# Side-chain replacements in a minibinder against a bacterial redox protein

The target is a bacterial redox protein.

Target sequence: MEIELNLLNKAYHFEAKNEQGNAISIDASPAIGGENNGPRPMELLIMGLGGCSGIDVLSILRKQKIEPEAFQIKLHADREKDAIPSLFTDIIVEFIFKGDIDPVKAERAVKLSMDKYCSVAKTLEKSANITYKITVN

Starting binder sequence: GGGGLLRPDSPYTEEDFETYYEMFVEDKRVRRLFEADPGLRRVFAAFLDANPELAQRLMLQWVAEDDQEAFEELFEAFLEFAREYKAQ

Backbone model:
């Protein structure tokens, strides 16, 4: 995996690209001289957690011929208050399903993803407590 | 479900087994085989317990990477295991 970042301004606005040319913006907060042209680096970790786990959940459900009518993931992350650098402490991932879905199967898919398949979760859990909850309809 | 089919020291939980089983039997060939011989559910649990590294790798490739060749390899490995299991 190769990733390239290019500084786009005189401050802290980066464009990050993968090998396929997919791009995202990264920026610092205005409080430290950023221009808010993209998410903060720590927010990208949380976005990656949601994306990685969400892809797994959909794949697991689809292998069982289950397709949600709607699927949303909400994440909440706390950081150390007094440490520098300030690491994540607790992360809560809420999976929200709409549709004709057996809640037991949805719960099992989330558990399997978060416990075994989600590489971002397995990476972050070494330094943060990750919990999840599921809502169906 | 799968209650009590796994060894106590299995790397798989009962919930994981149920999900793996339900994904596996959605294939038409697998479904027909298991409908003809419901005892194969127990053999599948034994297969997962006996081949934890192979099964986890193929399940990961099949599910996370949508790799249908990994599914075919998993199915062939299960069939080989089942023949040996029943040849006792």
């Amino acid at each position: 995996m190769e990733i390239e970042l290019n500084l786009l301004n005189k401050a802290y606005h980066f464009e990050a690209k993968n090998e396929q040319g997919n791009a995202i913006s990264i920026d610092a907060s205005p409080a430290i001289g950023g221009e808010n042209n993209g998410p903060r680096p720590m927010e990208l970790l949380i976005m990656g957690l949601g994306g990685c786990s969400g892809i797994d959940v959909l794949s697991i459900l689809r292998k069982q011929k289950i397709e949600p009518e709607a699927f949303q993931i909400k994440l909440h992350a706390d950081r150390e208050k007094d440490a520098i650098p300030s690491l994540f402490t607790d992360i809560i991932v809420e999976f929200i399903f709409k549709g004709d879905i057996d809640p037991v199967k949805a719960e099992r898919a989330v558990k399997l993803s978060m416990d075994k398949y989600c590489s971002v979760a397995k990476t972050l859990e070494k330094s943060a407590n990750i919990t999840y909850k599921i809502t169906v309809n | 479900g799968g209650g009590g089919l796994l060894r106590p020291d299995s790397p798989y939980t009962e919930e994981d087994f149920e999900t793996y089983y339900e994904m596996f039997v959605e294939d038409k060939r697998v479904r027909r085989l298991f409908e003809a011989d419901p005892g194969l559910r127990r053999v599948f649990a034994a297969f997962l317990d006996a081949n934890p590294e192979l099964a986890q790798r193929l399940m990961l490739q099949w599910v996370a990477e949508d790799d249908q060749e990994a599914f075919e390899e998993l199915f062939e490995a299960f069939l080989e295991f089942a023949r040996e299991y029943k040849a006792q």

All structures and binding outcomes here are computed predictions, not measurements.

## Around the target's Lys63 and Gln64

Is the E26D mutant a better binder than its parent, the starting design?

Prediction: No, it is a far poorer binder. Glu26, in the binder's helix 1, rests against the target's Gln64 and Lys65. Aspartate keeps the charge but is one methylene shorter, and the mutant cannot be placed reliably on the target. Negative charge alone is apparently not enough here.

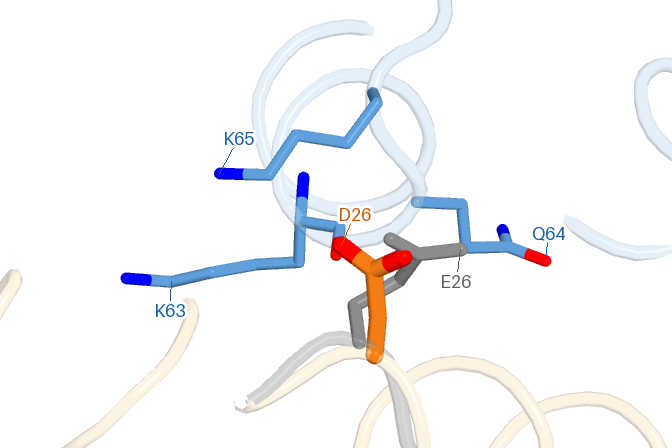
E26D beside target Lys63, Gln64 and Lys65, with the old side chain gray, the new one orange and the target's residues blue. Each close-up shows one of several predicted models, with close polar atoms joined by dashes; only those that persist from model to model count as bonds in the text.

Does the W62Q mutant retain less affinity than the parent?

Prediction: Yes, much less. Trp62, in the binder's helix 4, lies against the target's Lys63, and with glutamine no clear binding mode emerges. A broad indole ring can cover the hydrocarbon stem of a lysine, which a small polar amide probably does poorly.

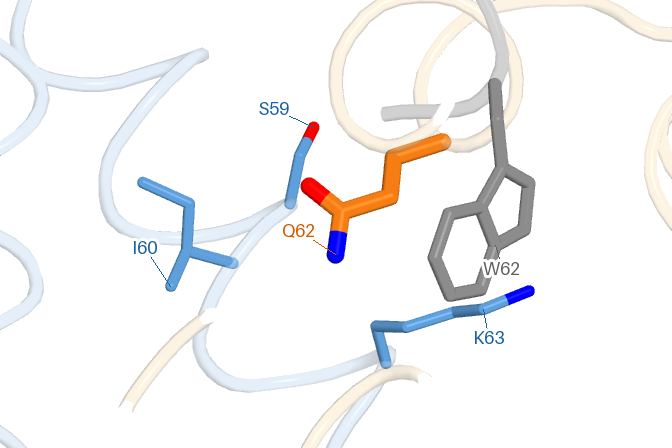
W62Q with target Ser59, Ile60 and Lys63.

Does the E22D mutant bind less or more avidly than the parent?

Prediction: More avidly, and it becomes the parent. In helix 1, Glu22 touches the target's Gln64 and forms a salt bridge with its Lys105. The shorter Asp22 keeps only the Gln64 contact. That bridge seems dispensable, though the contacts do not explain the gain.

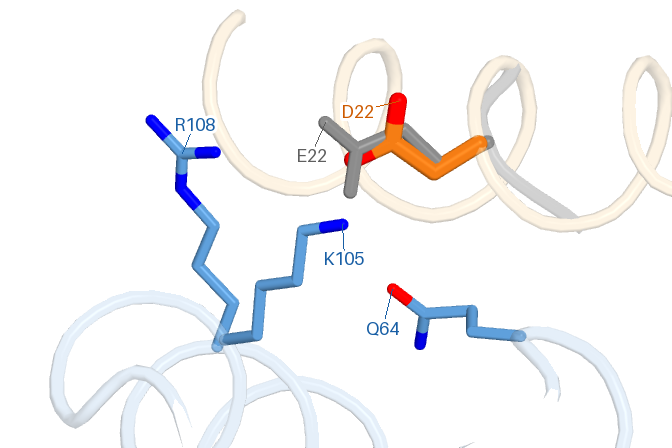
E22D with target Gln64, Lys105 and Arg108.

## Helix 1 beside the target's Lys111

Is Y12R+E15L an upgrade or a downgrade for binding?

Prediction: A downgrade. The binder's loop residue Tyr12 grazes the target's Lys116, while Arg12 finds no lasting partner. In helix 1, Leu15 touches the target's Arg108 and Lys111 but lacks Glu15's salt bridge to the latter. The binder's Tyr20 also loses its hydrogen bond to target Tyr117. Both replacements make the binder more positive near a basic surface, a plausible cost that cannot be assigned to either alone.

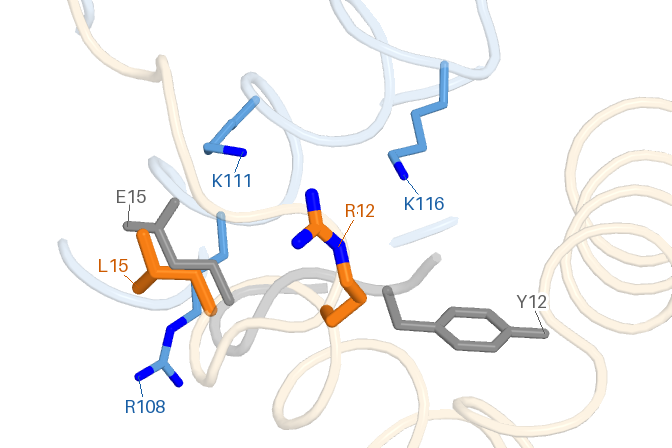
Y12R+E15L with target Arg108, Lys111 and Lys116.

In which direction does D16Y shift affinity?

Prediction: Neither; affinity is likely about unchanged, and the parent stays. Asp16 in helix 1 forms salt bridges with the target's Lys111 and Lys116 and touches its Leu112. Tyr16 lies against all three and hydrogen-bonds to target Asp115. These contacts may offset the loss of the bridges and of the hydrogen bond from binder Tyr20 to target Tyr117.

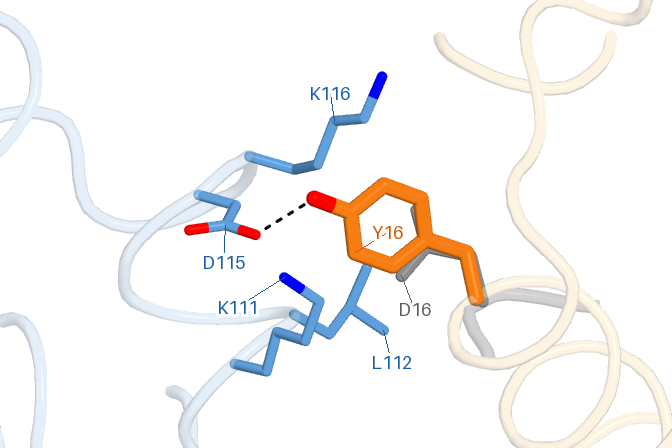
D16Y with target Lys111, Leu112, Asp115 and Lys116.

## The target's surface from Ser59 to Lys65

Is the M23A mutant a better binder than the parent?

Prediction: No, it is poorer. Met23 reaches from helix 1 to the target's Ile60, Lys63 and Gln64. With alanine, the binder's placement becomes uncertain. A lone methyl group probably leaves empty the space that methionine fills.

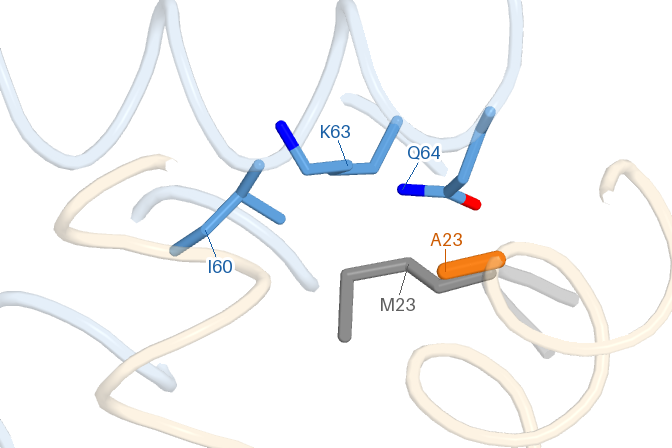
M23A with target Ile60, Lys63 and Gln64.

With Asp22 now in the binder, does the E26D mutant retain less affinity than the parent?

Prediction: Yes, much less. Glu26 again lies along the target's Gln64 and Lys65, and shortening it again leaves no dependable complex. The replacement one helical turn away does not make Asp26 acceptable.

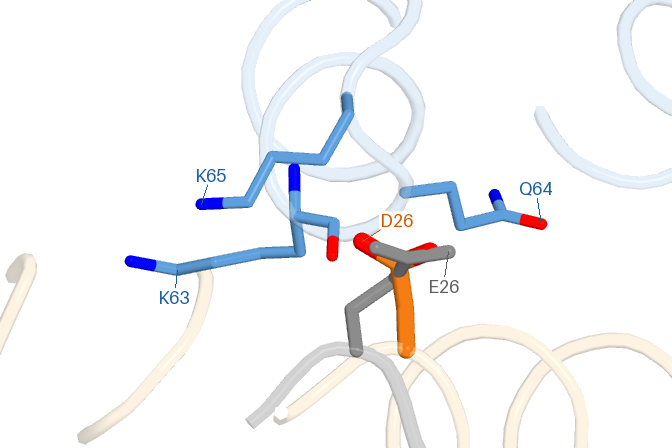
E26D with target Lys63, Gln64 and Lys65.

Does W62E+V63S bind less or more avidly than the parent?

Prediction: Less avidly. In helix 4, Trp62 rests on the target's Lys63, and Val63 meets its Ile60, Lys63 and Tyr117. The pair also make backbone hydrogen bonds to target Lys63 and Ser59, respectively. The mutant has no well-defined position. Lost nonpolar surface is a likely cause, although the two replacements' shares are unknown.

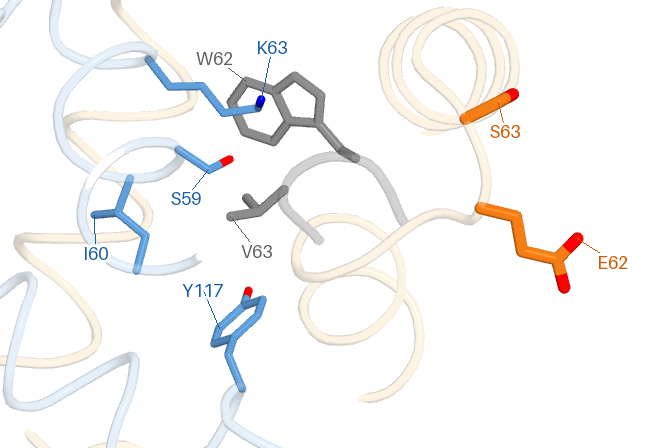
W62E+V63S, overlaid on the parent's pose, with target Ser59, Ile60, Lys63 and Tyr117.

Is M23E an upgrade or a downgrade for binding?

Prediction: A large downgrade. Met23's fit against the target's Ile60, Lys63 and Gln64 gives way to an uncertain complex. An acid might seem suited to the nearby lysine, but burying a carboxylate beside isoleucine probably costs more in lost hydration than the attraction repays.

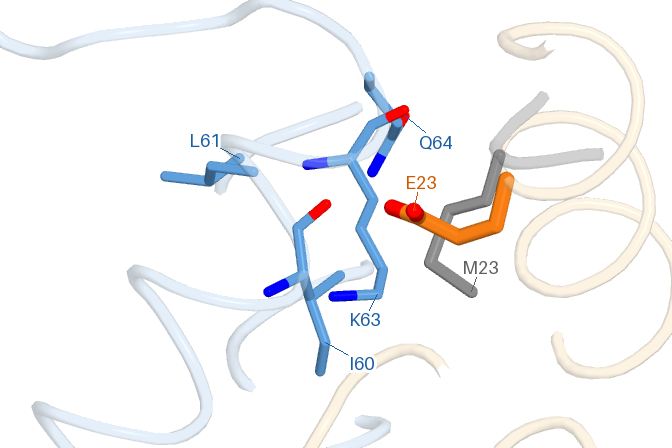
M23E, overlaid on the parent's pose, with target Ile60, Leu61, Lys63 and Gln64.

## Along the binding face of helix 1

In which direction does E15V+D22K shift affinity?

Prediction: Downward; affinity likely drops sharply. The parent's Glu15 forms a salt bridge with target Lys111, and its Asp22 touches target Gln64. The mutant finds no convincing placement. Removing two acids and adding a lysine may create repulsion from the target's Lys105, Arg108 and Lys111.

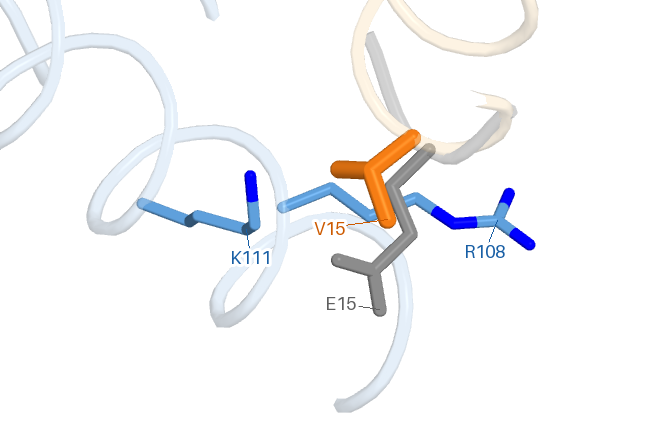
E15V, with the mutant overlaid on the parent's pose, beside target Arg108 and Lys111.

Is E15V+D22H a better binder than the parent?

Prediction: No, it is poorer. Val15 touches the target's Arg108 and Lys111 without Glu15's salt bridge, while His22 keeps the contact with target Gln64. The binder's Asp16 now leans on target Lys116 but loses its Lys111 bridge and Leu112 contact. Only position 22 differs from the previous mutant, so histidine appears less harmful there than lysine, perhaps because it is mostly uncharged.

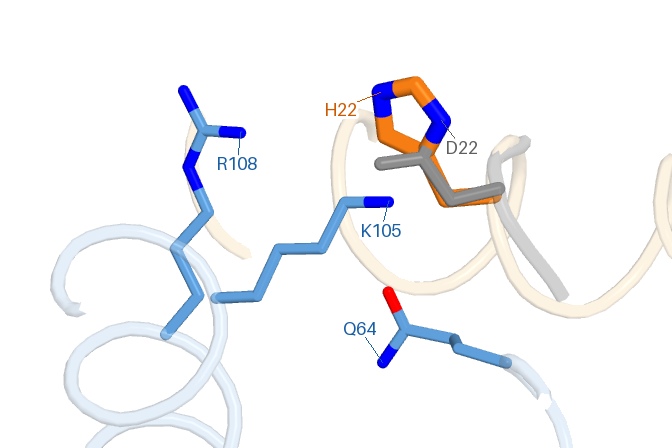
D22H with target Gln64, Lys105 and Arg108.

Does the D16E mutant retain less affinity than the parent?

Prediction: No, it retains about the same, and Asp16 stays. The longer Glu16 keeps the salt bridge to target Lys116 and the contact with Leu112, but gives up the bridge to Lys111. Pairing with both target lysines seems unnecessary.

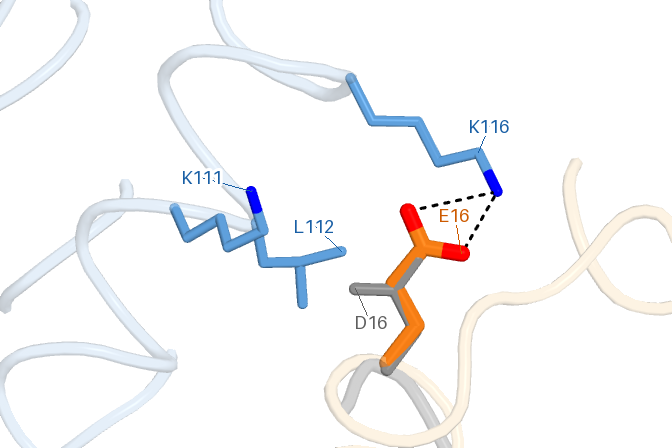
D16E with target Lys111, Leu112 and Lys116.

Does the M23Y mutant bind less or more avidly than the parent?

Prediction: Far less avidly. Where Met23 nestles against the target's Ile60, Lys63 and Gln64, tyrosine yields no reliable arrangement. Its rigid ring may be too bulky. Together with the alanine and glutamate mutants, this suggests a site suited to a long, flexible, nonpolar side chain.

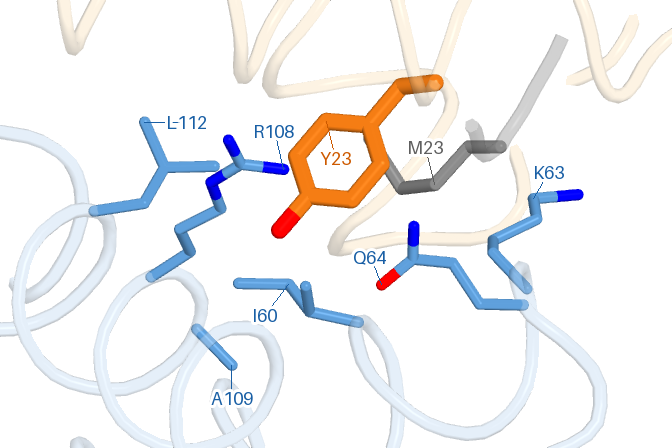
M23Y with target Ile60, Lys63, Gln64, Arg108, Ala109 and Leu112.

Is D16I+T19F an upgrade or a downgrade for binding?

Prediction: A large downgrade. The parent's Asp16 and Thr19 both touch target Leu112, and Asp16 pairs with target Lys111 and Lys116. The mutant's binding mode is unresolved. Since position 16 tolerates uncharged tyrosine, crowding by Phe19 is a reasonable suspicion, but the branched Ile16 could also be responsible.

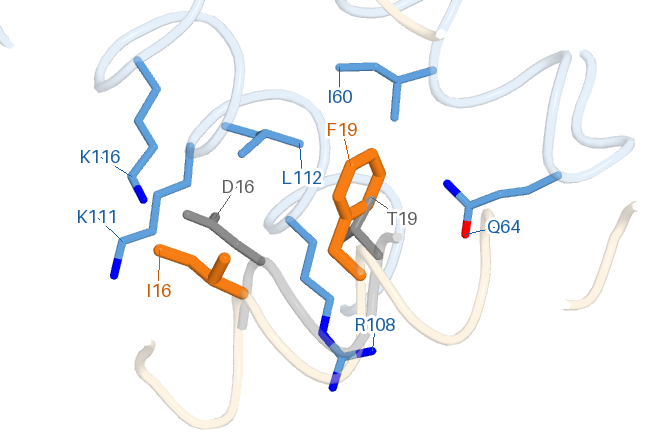
D16I+T19F with target Ile60, Gln64, Arg108, Lys111, Leu112 and Lys116.

## Binder position 26 and the end of helix 4

In which direction does E26Y+D66T shift affinity?

Prediction: Downward, likely by a wide margin. The parent's Glu26 touches the target's Gln64 and Lys65, and its loop residue Asp66 forms a salt bridge with target Lys63. No trustworthy complex emerges for the mutant. Losing both acids beside these lysines may matter, as may tyrosine's bulk; the effects cannot be separated.

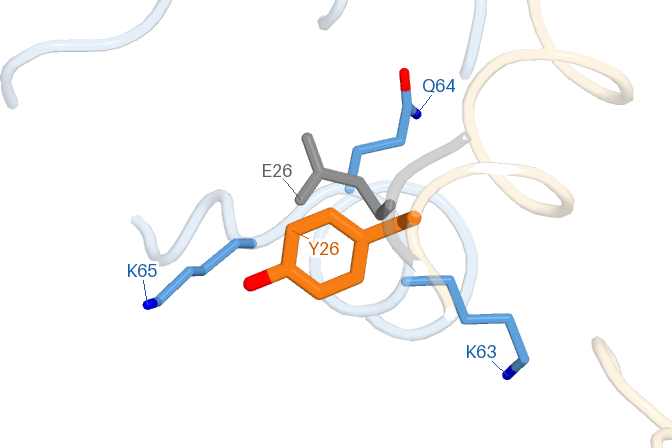
E26Y with target Lys63, Gln64 and Lys65.

Is E26G+A64I a better binder than the parent?

Prediction: Yes, far better, and both replacements carry forward. Gly26 gives up Glu26's packing and only brushes the target's Lys63 and Lys65. In helix 4, Ala64 scarcely reaches target Tyr117, whereas Ile64 sits against both that ring and target Asp56. Elsewhere, binder Asp16 leaves target Leu112, and binder Val63 loses its backbone hydrogen bond to target Ser59.

Isoleucine's larger nonpolar surface may explain the gain, but neither replacement is tested alone. Glu26 is evidently dispensable in this combination, so lost reach may not fully explain the aspartate results.

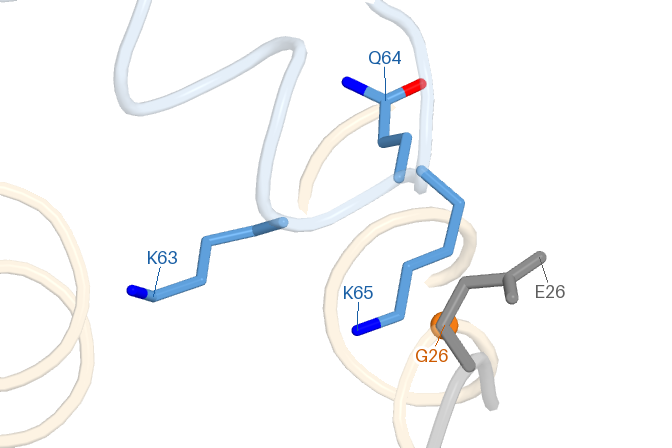
E26G with target Lys63, Gln64 and Lys65.

## The target's surface from Arg108 to Tyr117

Does the L60Y mutant retain less affinity than the parent?

Prediction: No, it holds more and becomes the parent. In helix 4, Leu60 and its replacement Tyr60 both contact target Tyr117, and an aromatic partner may suit that ring better. The binder's Glu15 also gains contact with target Arg108 while losing its Lys111 bridge, and binder Val63 leaves target Tyr117, so the cause is uncertain.

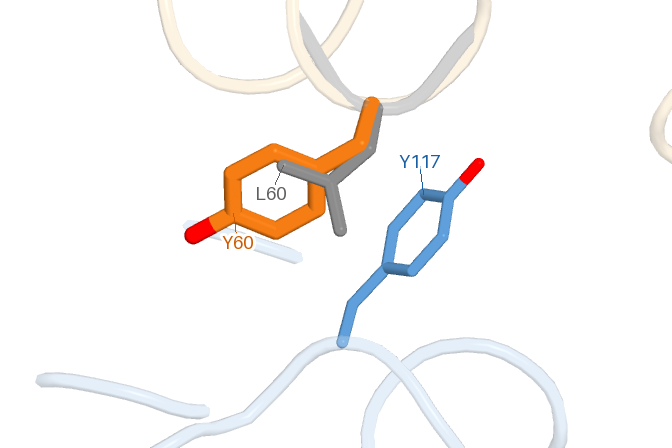
L60Y with target Tyr117.

Does E15D+Q56D bind less or more avidly than the parent?

Prediction: More avidly, and both replacements are kept. Asp15 preserves Glu15's contacts with the target's Arg108 and Lys111 and adds a salt bridge to the arginine. In helix 4, the binder's Gln56 only skims target Lys116, whereas its Asp56 forms a salt bridge there; binder Asp16 loses its own bridge to that lysine. Better placed charges probably help, though either replacement could supply the gain.

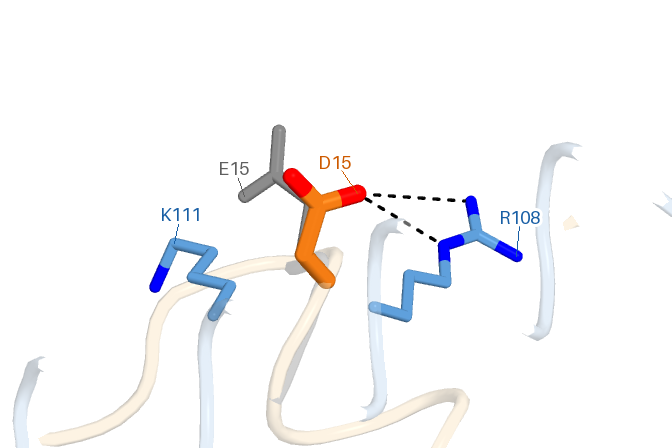
E15D with target Arg108 and Lys111.

On this parent, is D16E an upgrade or a downgrade for binding?

Prediction: Neither; it is a sideways move, and Asp16 stays. Glu16 pairs with the target's Lys116 instead of its Lys111, and the binder's Thr13 loses a hydrogen bond to Lys111. Exchanging one lysine partner for another appears to bring no net benefit.

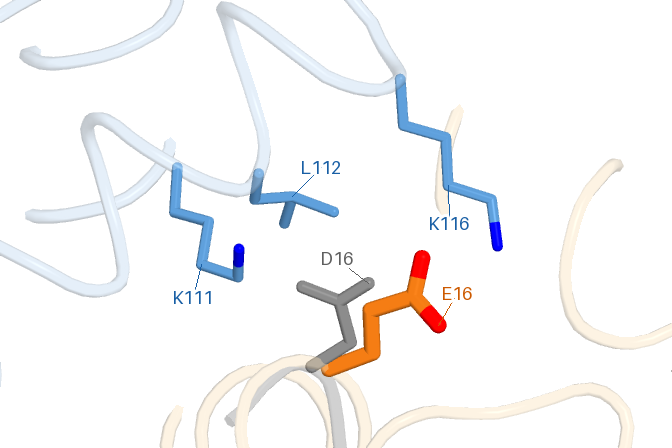
D16E with target Lys111, Leu112 and Lys116.

## The whole interface

The best design carries E15D+E22D+E26G+Q56D+L60Y+A64I. It has a confidently modelled interface and is predicted to bind far better than the starting design.

Final binder sequence: GGGGLLRPDSPYTEDDFETYYDMFVGDKRVRRLFEADPGLRRVFAAFLDANPELADRLMYQWVIEDDQEAFEELFEAFLEFAREYKAQ

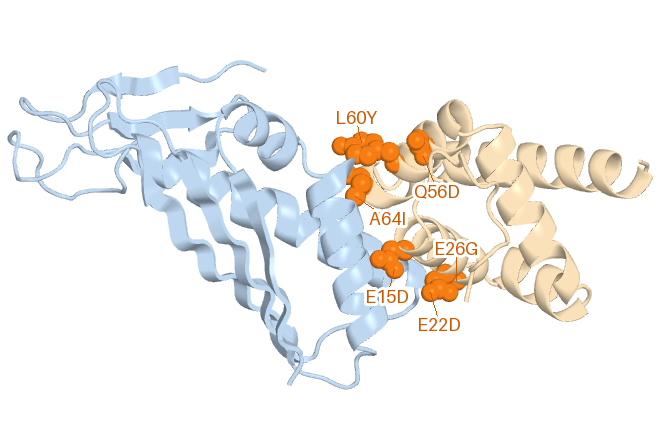
The final complex, with the target pale blue, the binder pale orange and the side chains that differ from the start as orange spheres.

The predictions favor a largely nonpolar center. The binder's flexible Met23 fits against the target's Ile60, Lys63 and Gln64, with aromatic Trp62 and compact Val63 covering the same target helix. Around target Tyr117, the favored binder residues are an aromatic at 60 and isoleucine at 64, the latter tested only alongside glycine at 26. The binder's Thr19 and Tyr20 cover target Leu112, and Tyr20 hydrogen-bonds to Tyr117.

Around this center, the predictions favor short acids. Binder aspartates 15, 16, 56 and 66 pair with the target's Arg108, Lys111, Lys116 and Lys63, respectively, and aspartate is preferred at 22 even without a salt bridge. Position 16 is more permissive, accepting glutamate or tyrosine in the parents tested.

The predictions argue against alanine, glutamate or tyrosine at binder position 23, glutamine at 62 and aspartate at 26. On the less direct evidence of paired replacements, they also disfavor nonpolar residues at 15, lysine at 22, polar residues at 62 and 63 together, D16I+T19F and E26Y+D66T.